# Minibinder Design Against a Serine/Threonine Protein Kinase from Mycobacterium colombiense

Target sequence: MQGALRYYATMMMETNNPRTPTEAGQAVVAYRDAAAAQAQLEKIQAIWHQCANSAMTLLPAPDKKGNVAVALTVMAPVDAGGGISTIEVIAQQLSPRLGTYRAIAAKNNVLVDVMILMAETRGRGPQSALDITNFILNKIPG

Starting binder sequence: METETLETLFLVVFPDGEIVYGTLTFTLEKKPKGELSRETKTATVKRKNGEEATVKVTTEVMDLE

Computed backbone of the complex, before any changes:
């Protein structure tokens, strides 16, 4: 995070359904200037495009018994408008399938990075990440 | 011990896609550059259907420059 001045993050975990966890995180990074924030956004977007439409395997933690490797499918990133990019990564072998949905944007000297972990149902993950991102962006001046 | 008080906006996502917004006040210990300051609180939020849910909210801050 070259040029970053301060990192701020808030993470939420809903505790009602331990078998179908829902987590949301939002990170806000203030940079020295708008060019630095935009440069970081572009770096992340480039990484997402390099990983688009790929498969990967999440290896289990070495000290946890009973864990199995989890196959992940990285979808293509999406230009969601308003300067927001989104991406989804789906853990296909879980039941229900678990998704990670990210959205990233920059406004003024601030980078916003939203992540949601939730069961893949009704296709709501990407829209939820987008909605949170827009809410945060509307709080940033300019 | 030196502290910083933050009013934190948090967002909760439910499995059906509903998003509920809330605020909490955190009092975080100031840490040297590159060290993370973190606090977790429990909050109750009310859904559109009137249901209440308990969430854990963690806020973290790090000064970098």
């Amino acid at each position: 995070m070259q040029g970053a001045l301060r990192y701020y993050a808030t993470m939420m975990m809903e505790t009602n359904n331990p078998r179908t966890p829902t987590e949301a995180g939002q990170a806000v990074v203030a940079y020295r200037d708008a060019a630095a924030a935009q440069a970081q956004l572009e770096k992340i977007q480039a990484i997402w495009h390099q990983c688009a439409n790929s498969a990967m395997t999440l290896l289990p933690a070495p000290d946890k018994k009973g864990n199995v490797a989890v196959a992940l499918t990285v979808m293509a990133p999406v230009d969601a408008g308003g300067g927001i990019s989104t991406i989804e990564v789906i853990a296909q072998q879980l039941s229900p399938r678990l998704g990670t949905y990210r959205a990233i944007a920059a406004k003024n000297n601030v980078l916003v990075d939203v992540m949601i972990l939730m069961a893949e149902t009704r296709g709501r993950g990407p829209q939820s990440a987008l909605d949170i991102t827009n809410f945060i962006l509307n709080k940033i001046p300019g | 011990m030196e502290t910083e008080t933050l009013e934190t906006l948090f967002l909760v996502v439910f499995p059906d896609g509903e998003i509920v917004y809330g605020t909490l006040t955190f009092t975080l210990e100031k840490k040297p550059k590159g060290e993370l300051s973190r606090e977790t609180k429990t909050a109750t939020v009310k859904r559109k259907n009137g249901e209440e849910a308990t969430v854990k909210v963690t806020t973290e801050v790090m000064d970098l420059e």

All structures and binding outcomes described here are computational predictions rather than measurements.

## 1. V61Y and L64I

The starting binder serves as the first template, the design each candidate is built from and compared with. Its Val61 packs against target Arg6 and Tyr8, and its Leu64 against target Ala4, Leu5 and Arg6. With both mutated, predicted binding is stronger, and this candidate becomes the template. Tyr61 keeps the packing and adds a hydrogen bond to Arg6, while Ile64 trades Arg6 for target Tyr7. Either change could account for the gain.

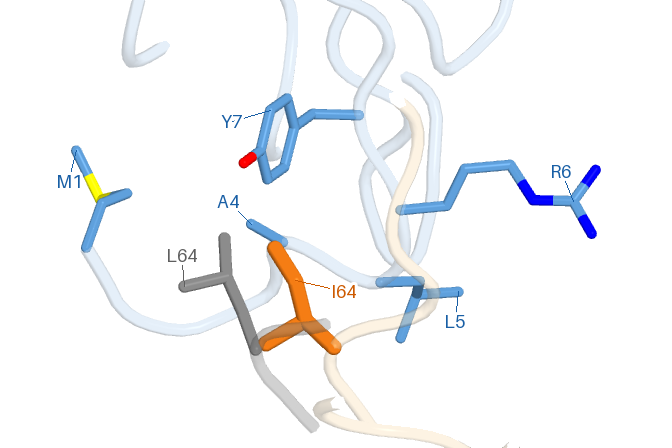
L64I beside target Ala4, Leu5, Arg6 and Tyr7, with the old side chain gray, the new one orange and target residues blue. Only one of the repeated predictions is pictured each time, with dashes for its possible hydrogen bonds; some don't hold up in repeat predictions, and the text doesn't count them.

## 2. E4Y and L11Y

Binder Glu4 hydrogen-bonds to target Tyr8, and binder Leu11 rests on target Thr22 and Ile116. Predicted binding is essentially unchanged, so the template stays. Tyr4 finds no stable partner, whereas Tyr11 packs against target Met12, Ala24, Gln26 and Ile132 and hydrogen-bonds to Gly25 and Gln26. Gains and losses may cancel, or both may be small.

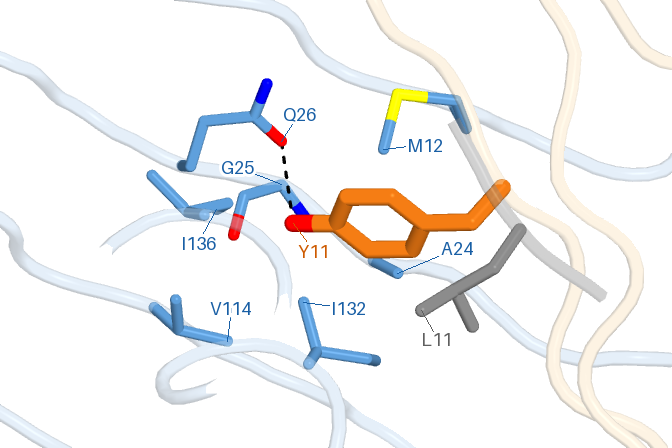
L11Y among target Met12, Ala24, Gln26 and Ile132, with the old binder superimposed on the new pose.

## 3. F10R and E18W

Both binder residues make only glancing contact, Phe10 with target Met12 and Glu18 with target Arg124. The candidate ranks lower. Arg10 and Trp18 merely graze target Gln26 and Glu14, respectively, and the binder shifts, losing the backbone hydrogen bond from its Leu9 to Gln26. The mutations may disturb the binder's seating without supplying anything in return.

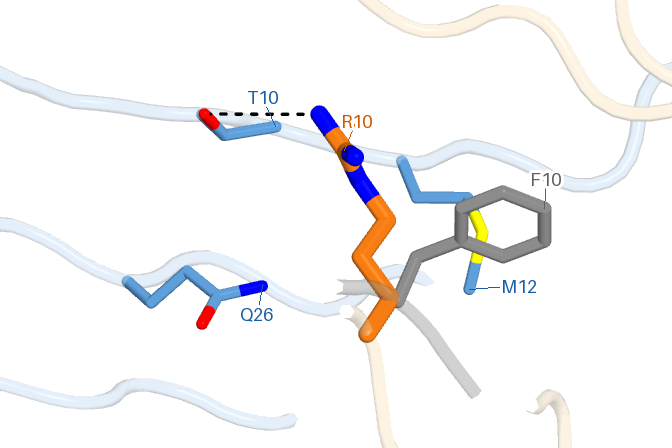
F10R near target Thr10, Met12 and Gln26, with the old binder superimposed on the new pose.

## 4. L6G and L9M

In the binder's first strand, Leu6 packs on target Tyr8 and Leu9 on the helical target residues Ile132 and Phe135. Predicted binding is reduced. Met9 reproduces the leucine's contacts, but Gly6 leaves Tyr8, and binder Glu60 loses its hold on target Tyr7. Glycine, which lacks a side chain and tends to destabilize strands, is the likelier cause.

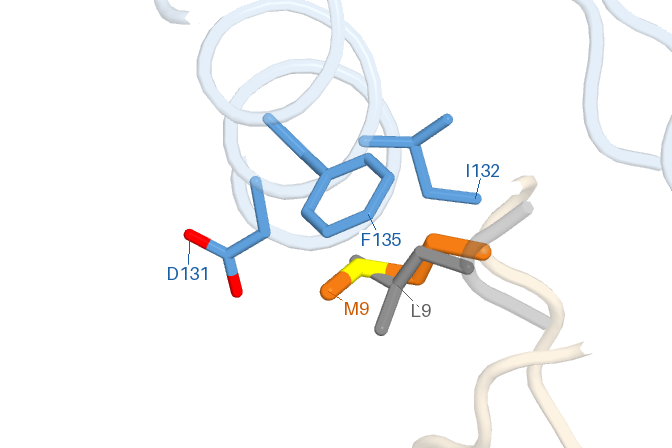
L9M against target Asp131, Ile132 and Phe135.

## 5. L9F and M62F

This candidate places phenylalanine at binder Leu9, which touches target Ile132 and Phe135, and at binder Met62, which packs and pairs backbones with target Tyr7. Predicted binding is much weaker. Phe62 keeps the same contacts, while Phe9 leaves Ile132 and lies against target Phe135, Ile136 and Lys139. The ring may be too bulky for the leucine's place on the helix, although Phe62 could also contribute.

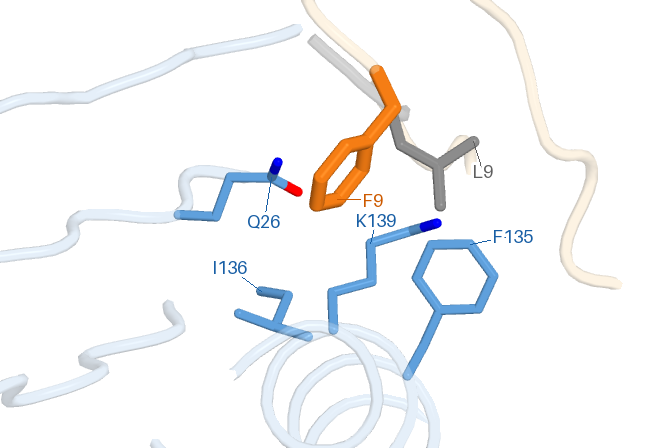
L9F beside target Phe135, Ile136 and Lys139, with the old binder superimposed on the new pose.

## 6. E4Q and E65Y

Binder Glu4 contacts target Tyr8, and the binder's last residue, Glu65, packs and pairs backbones with target Leu5. The candidate ranks about level with the template, which is retained. Gln4 has no lasting contact, and Tyr65 behaves as the glutamate did. With a second neutral result for a mutation at position 4, its contact with Tyr8 appears dispensable.

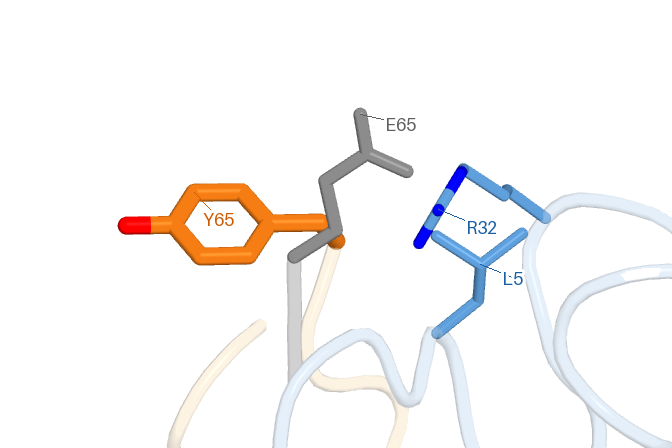
E65Y near target Leu5 and Arg32.

## 7. T8Y and P15Y

Binder Thr8 sits against target Thr10, while Pro15, in a binder loop, brushes target Asn17 and Thr20. With tyrosine at both positions, the candidate ranks far lower. Tyr8 of the binder only grazes Thr10, and Tyr15 lies loosely near target Thr20, Thr22 and Met118. Neither ring packs well, and removing the proline may loosen the loop.

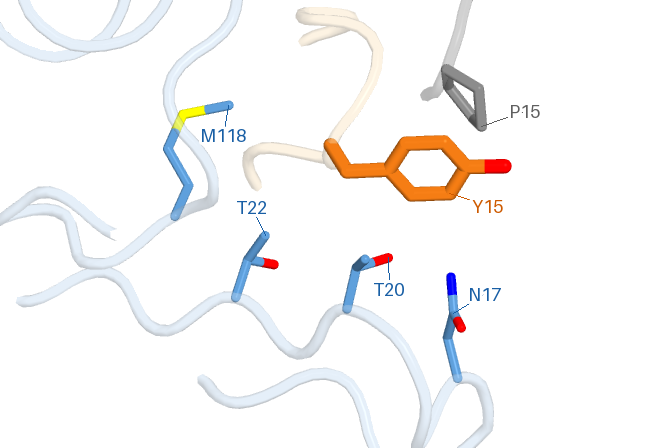
P15Y near target Asn17, Thr20, Thr22 and Met118, with the old binder superimposed on the new pose.

## 8. P15H and A53Q

Binder Pro15 and Ala53 both lie at the fringe of the target's Asn17 loop, with Ala53 also close to target Glu14. Predicted binding is sharply reduced. Nevertheless, His15 hydrogen-bonds to target Asn17 and Thr20, and Gln53 to Glu14. Such bonds compete with water and may not repay the loss of proline's rigidity, or of binder Leu9's packing on target Ile132.

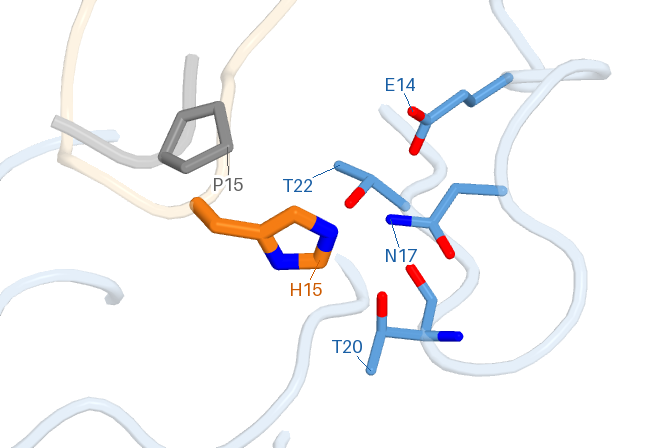
P15H beside target Glu14, Asn17 and Thr20, with the old binder superimposed on the new pose.

## 9. L6F and M62W

Binder Leu6 and Met62 pack on target Tyr8 and Tyr7, respectively. Making both aromatic gives weaker predicted binding. Phe6 and Trp62 keep the same partners, but binder Glu60 loses its hydrogen bond and packing with Tyr7. A large ring at position 62 may crowd this region, which would also fit the result with Phe62.

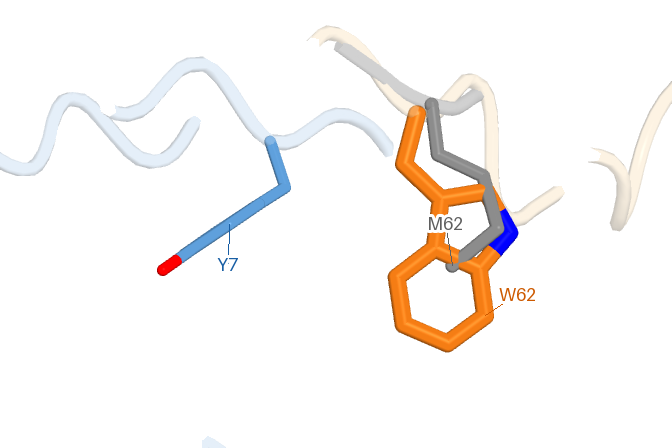
M62W against target Tyr7.

## 10. E60M and Y61K

Binder Glu60 hydrogen-bonds to target Tyr7 and pairs backbones with target Ala9, while binder Tyr61 engages target Arg6 and Tyr8. This candidate ranks lower. Met60 retains Ala9 but loses Tyr7, and Lys61 retains Tyr8 but loses Arg6. Methionine is a poor hydrogen-bond partner and lysine shares arginine's charge, so both substitutions plausibly carry a cost.

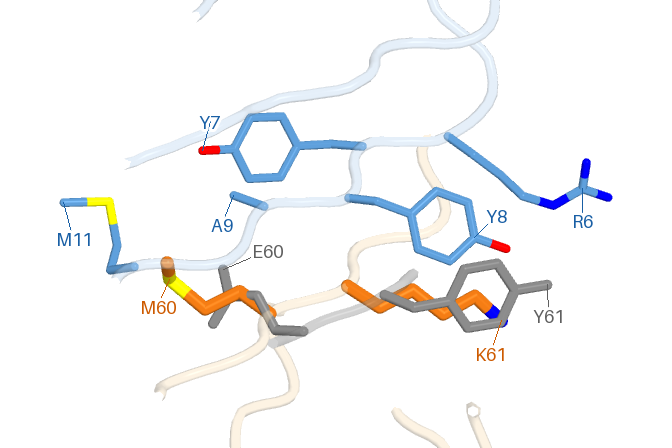
E60M and Y61K along target Arg6, Tyr7, Tyr8 and Ala9.

## 11. V12T and Y61E

Binder Val12 packs on target Glu14, and binder Tyr61 spans target Arg6 and Tyr8. Predicted binding is far weaker. Glu61 forms a salt bridge with Arg6, but the binder shifts, carrying Thr12 to target Ala24, Arg124 and Ile132 and pulling binder Leu6 off Tyr8. Since candidates with either charge at position 61 decline, the tyrosine's broad ring may matter more than charge pairing.

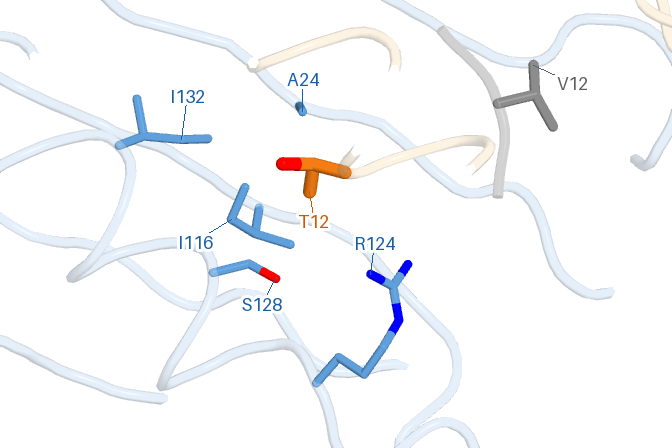
V12T near target Ala24, Arg124 and Ile132, with the old binder superimposed on the new pose.

## 12. F10Y and E52Y

Binder Phe10 lightly touches target Met12, as binder Glu52 does target Asn16. The candidate ranks well below the template. The new tyrosines are equally peripheral, Tyr10 beside target Thr10 and Tyr52 beside Asn16. Binder Glu7 loses its salt bridge to target Lys139, but the contacts do not explain so large a drop.

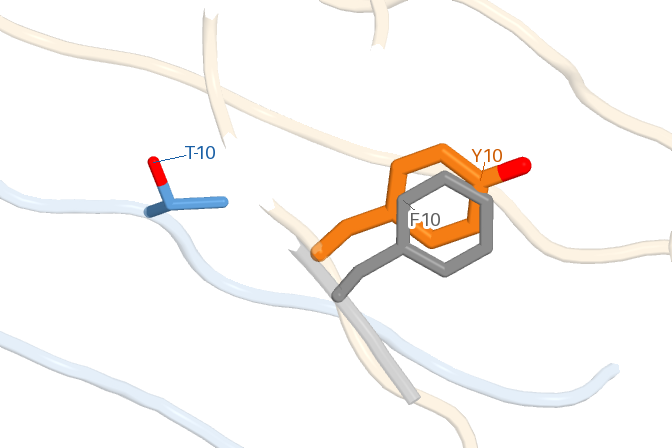
F10Y near target Thr10, with the old binder superimposed on the new pose.

## 13. T58V and T59N

In the binder's fourth strand, Thr58 pairs backbones with target Met11, and Thr59 hydrogen-bonds to target Thr10. Predicted binding is reduced. Val58 and Asn59 preserve those bonds, yet binder Glu60 loses target Tyr7 and binder Val55 loses target Glu14. Asparagine favors strands less than threonine does and may weaken the pairing on either side.

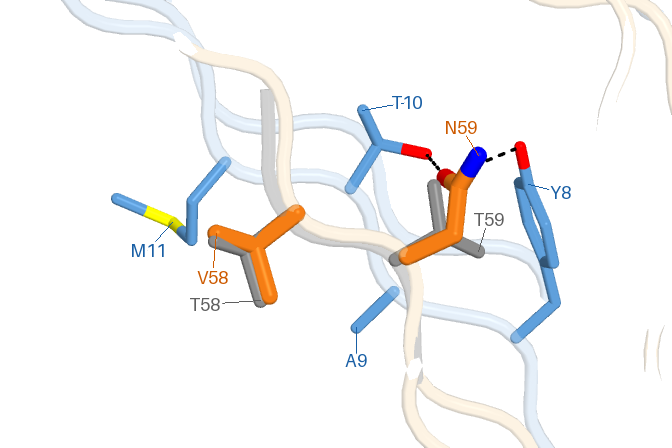
T58V and T59N opposite target Ala9, Thr10 and Met11.

## 14. E7Q and I64F

Binder Glu7 packs on target Phe135 and forms a salt bridge with target Lys139, while binder Ile64 contacts target Ala4, Leu5 and Tyr7. The result is weaker predicted binding. Phe64 extends its packing to target Met1 and Arg6, but Gln7 has no steady partner, and binder Leu9 slips off target Ile132. Losses along the helix may outweigh the added packing.

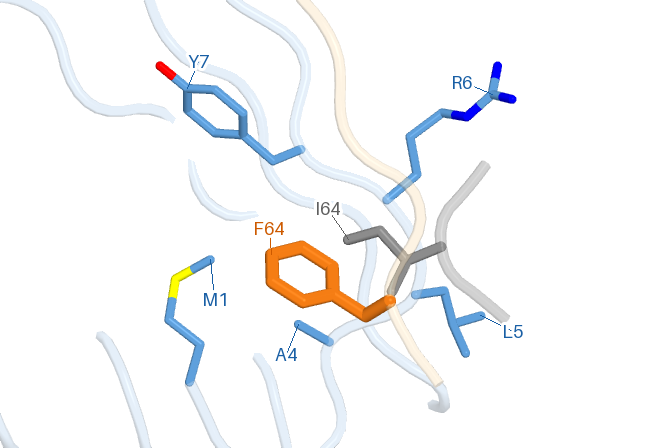
I64F among target Met1, Ala4, Leu5, Arg6 and Tyr7.

## 15. V12F and I19A

Binder Val12 touches target Glu14, and binder Ile19 packs against target Met118 and Arg124. The candidate ranks lower. Phe12 gains no partner beyond Glu14, Ala19 no longer reaches Met118, and binder Val13 and Thr54 lose backbone hydrogen bonds to the target. Shortening the isoleucine probably removes useful hydrophobic contact that the new ring does not replace.

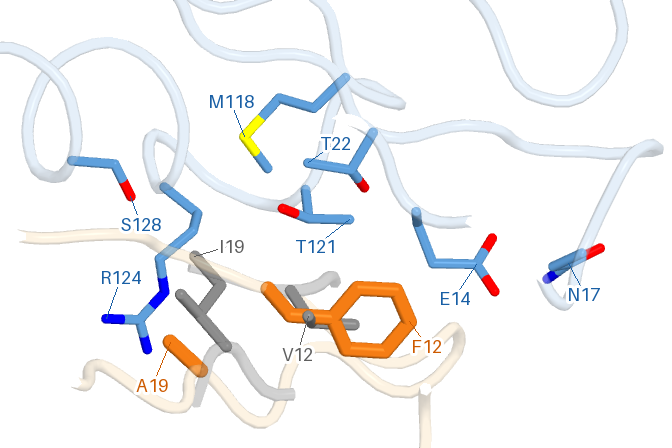
I19A and V12F near target Glu14, Met118 and Arg124.

## 16. L11F and V12W

Binder Leu11 packs on target Thr22 and Ile116, and its neighbor Val12 on target Glu14. Predicted binding is improved, making this the new template. Phe11 contacts target Met12, Ala24 to Gln26, and Ile132, while Trp12 spreads over target Met12 to Glu14 and Thr22 to Ala24. Small alanine and glycine residues on the target probably leave room for flat rings.

Earlier candidates carrying Tyr11 or Phe12 show no gain, so tryptophan's breadth or the combination may be important. The salt bridge from binder Glu7 to target Lys139 disappears here too, suggesting it is not essential.

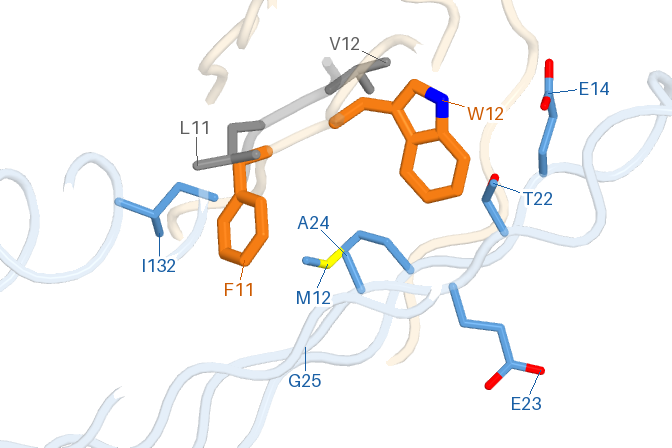
L11F and V12W over target Met12, Glu14, Thr22, Ala24 and Ile132, with the old binder superimposed on the new pose.

## 17. V55L and I64Y

In the current template, binder Val55 packs on target Met12, and binder Ile64 on target Ala4, Leu5 and Arg6. The candidate ranks higher, and both mutations are carried forward. Leu55 reaches target Glu14, while Tyr64 adds target Tyr7 and preserves the backbone pairing with Leu5. Broader packing may explain the gain. Phe64 packs similarly in a lower-ranked candidate, however, so the difference could lie in the hydroxyl or the accompanying mutations.

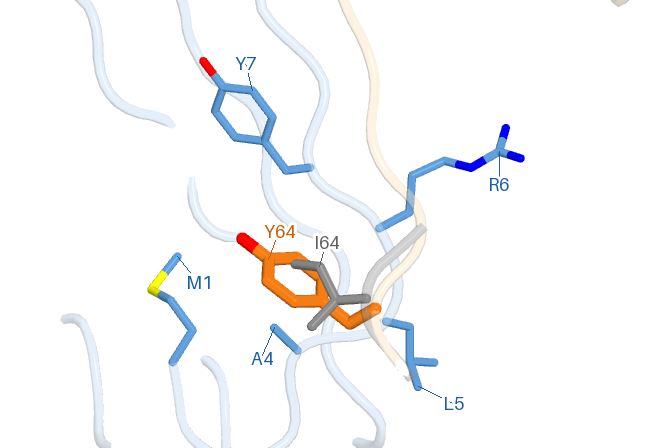
I64Y against target Ala4, Leu5, Arg6 and Tyr7.

## 18. L55H and D63E

Binder Leu55 rests on target Glu14, and binder Asp63 forms a salt bridge with target Arg6. Predicted binding is weaker. His55 packs on target Met13 and Glu14, but Glu63 only skims Arg6, which also loses its salt bridge with binder Glu4. The longer acid probably places its charge less well, though a cost from histidine cannot be excluded.

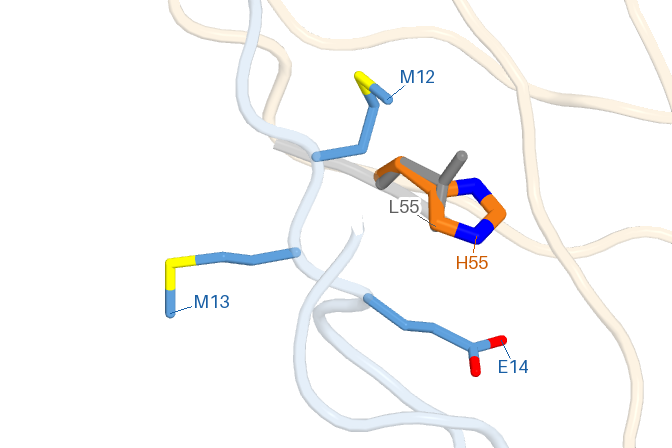
L55H beside target Met12, Met13 and Glu14.

## 19. V13Y and P15I

Binder Val13 packs against target Ile116 and Met118, while binder Pro15 lightly touches target Met118 and Thr121. Predicted binding is reduced, and the template stands. Tyr13 keeps the valine's partners without adding any, Ile15 remains marginal, and binder Tyr21 loses target Ile132. The added bulk may hold the binder off the helix, and losing the proline may again be costly.

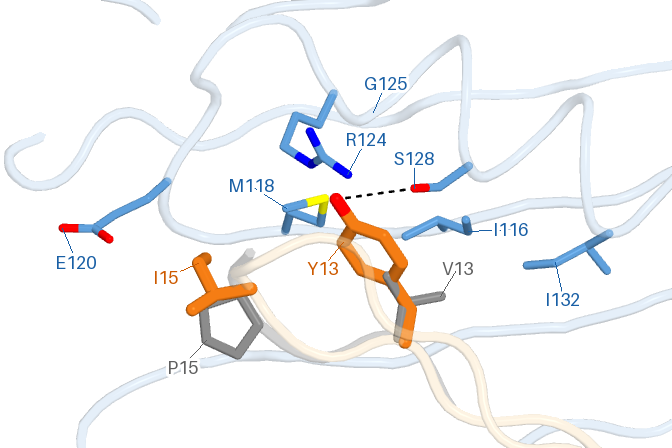
V13Y and P15I near target Ile116, Met118 and Arg124.

## The final design and the target's preferences

Candidate 17 is the best design, carrying L11F, V12W, V55L, V61Y and L64Y. Its predicted binding is far stronger than the starting binder's, and its interface is modelled with confidence.

Final binder sequence: METETLETLFFWVFPDGEIVYGTLTFTLEKKPKGELSRETKTATVKRKNGEEATLKVTTEYMDYE

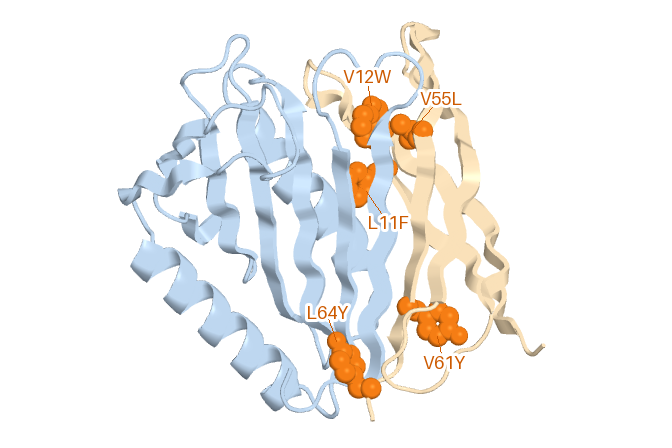
The final complex, with the target pale blue, the binder pale orange and side chains that differ from the start as orange spheres.

The predictions favor a binder whose residues 54 to 64 pair backbones with the target from Thr15 back to Leu5. Along this strand, they favor threonine at 59 opposite target Thr10, glutamate at 60 to hydrogen-bond with target Tyr7, and aspartate at 63 to bridge to target Arg6. Tyrosines at 61 and 64 cover the target's Ala4 to Tyr8 segment, and leucine at 55 packs on target Glu14.

On the target's sheet around Met12 and Ala24, the predictions favor broad aromatics, Phe11 and Trp12. Where the binder meets target Ile116, Met118, Ile132 and Phe135, they favor retaining aliphatic Leu9, Val13 and Ile19, alongside Tyr21. Binder positions 4 and 65 appear tolerant.

Because every mutation is tested with a partner, individual preferences remain inferences. The predictions nonetheless argue against replacing binder Leu6, Phe10 or Pro15, placing a charge at 61, or introducing rings at 9, 13 or 62. They favor close packing around an intact strand pairing over extra polar bonds at the margins.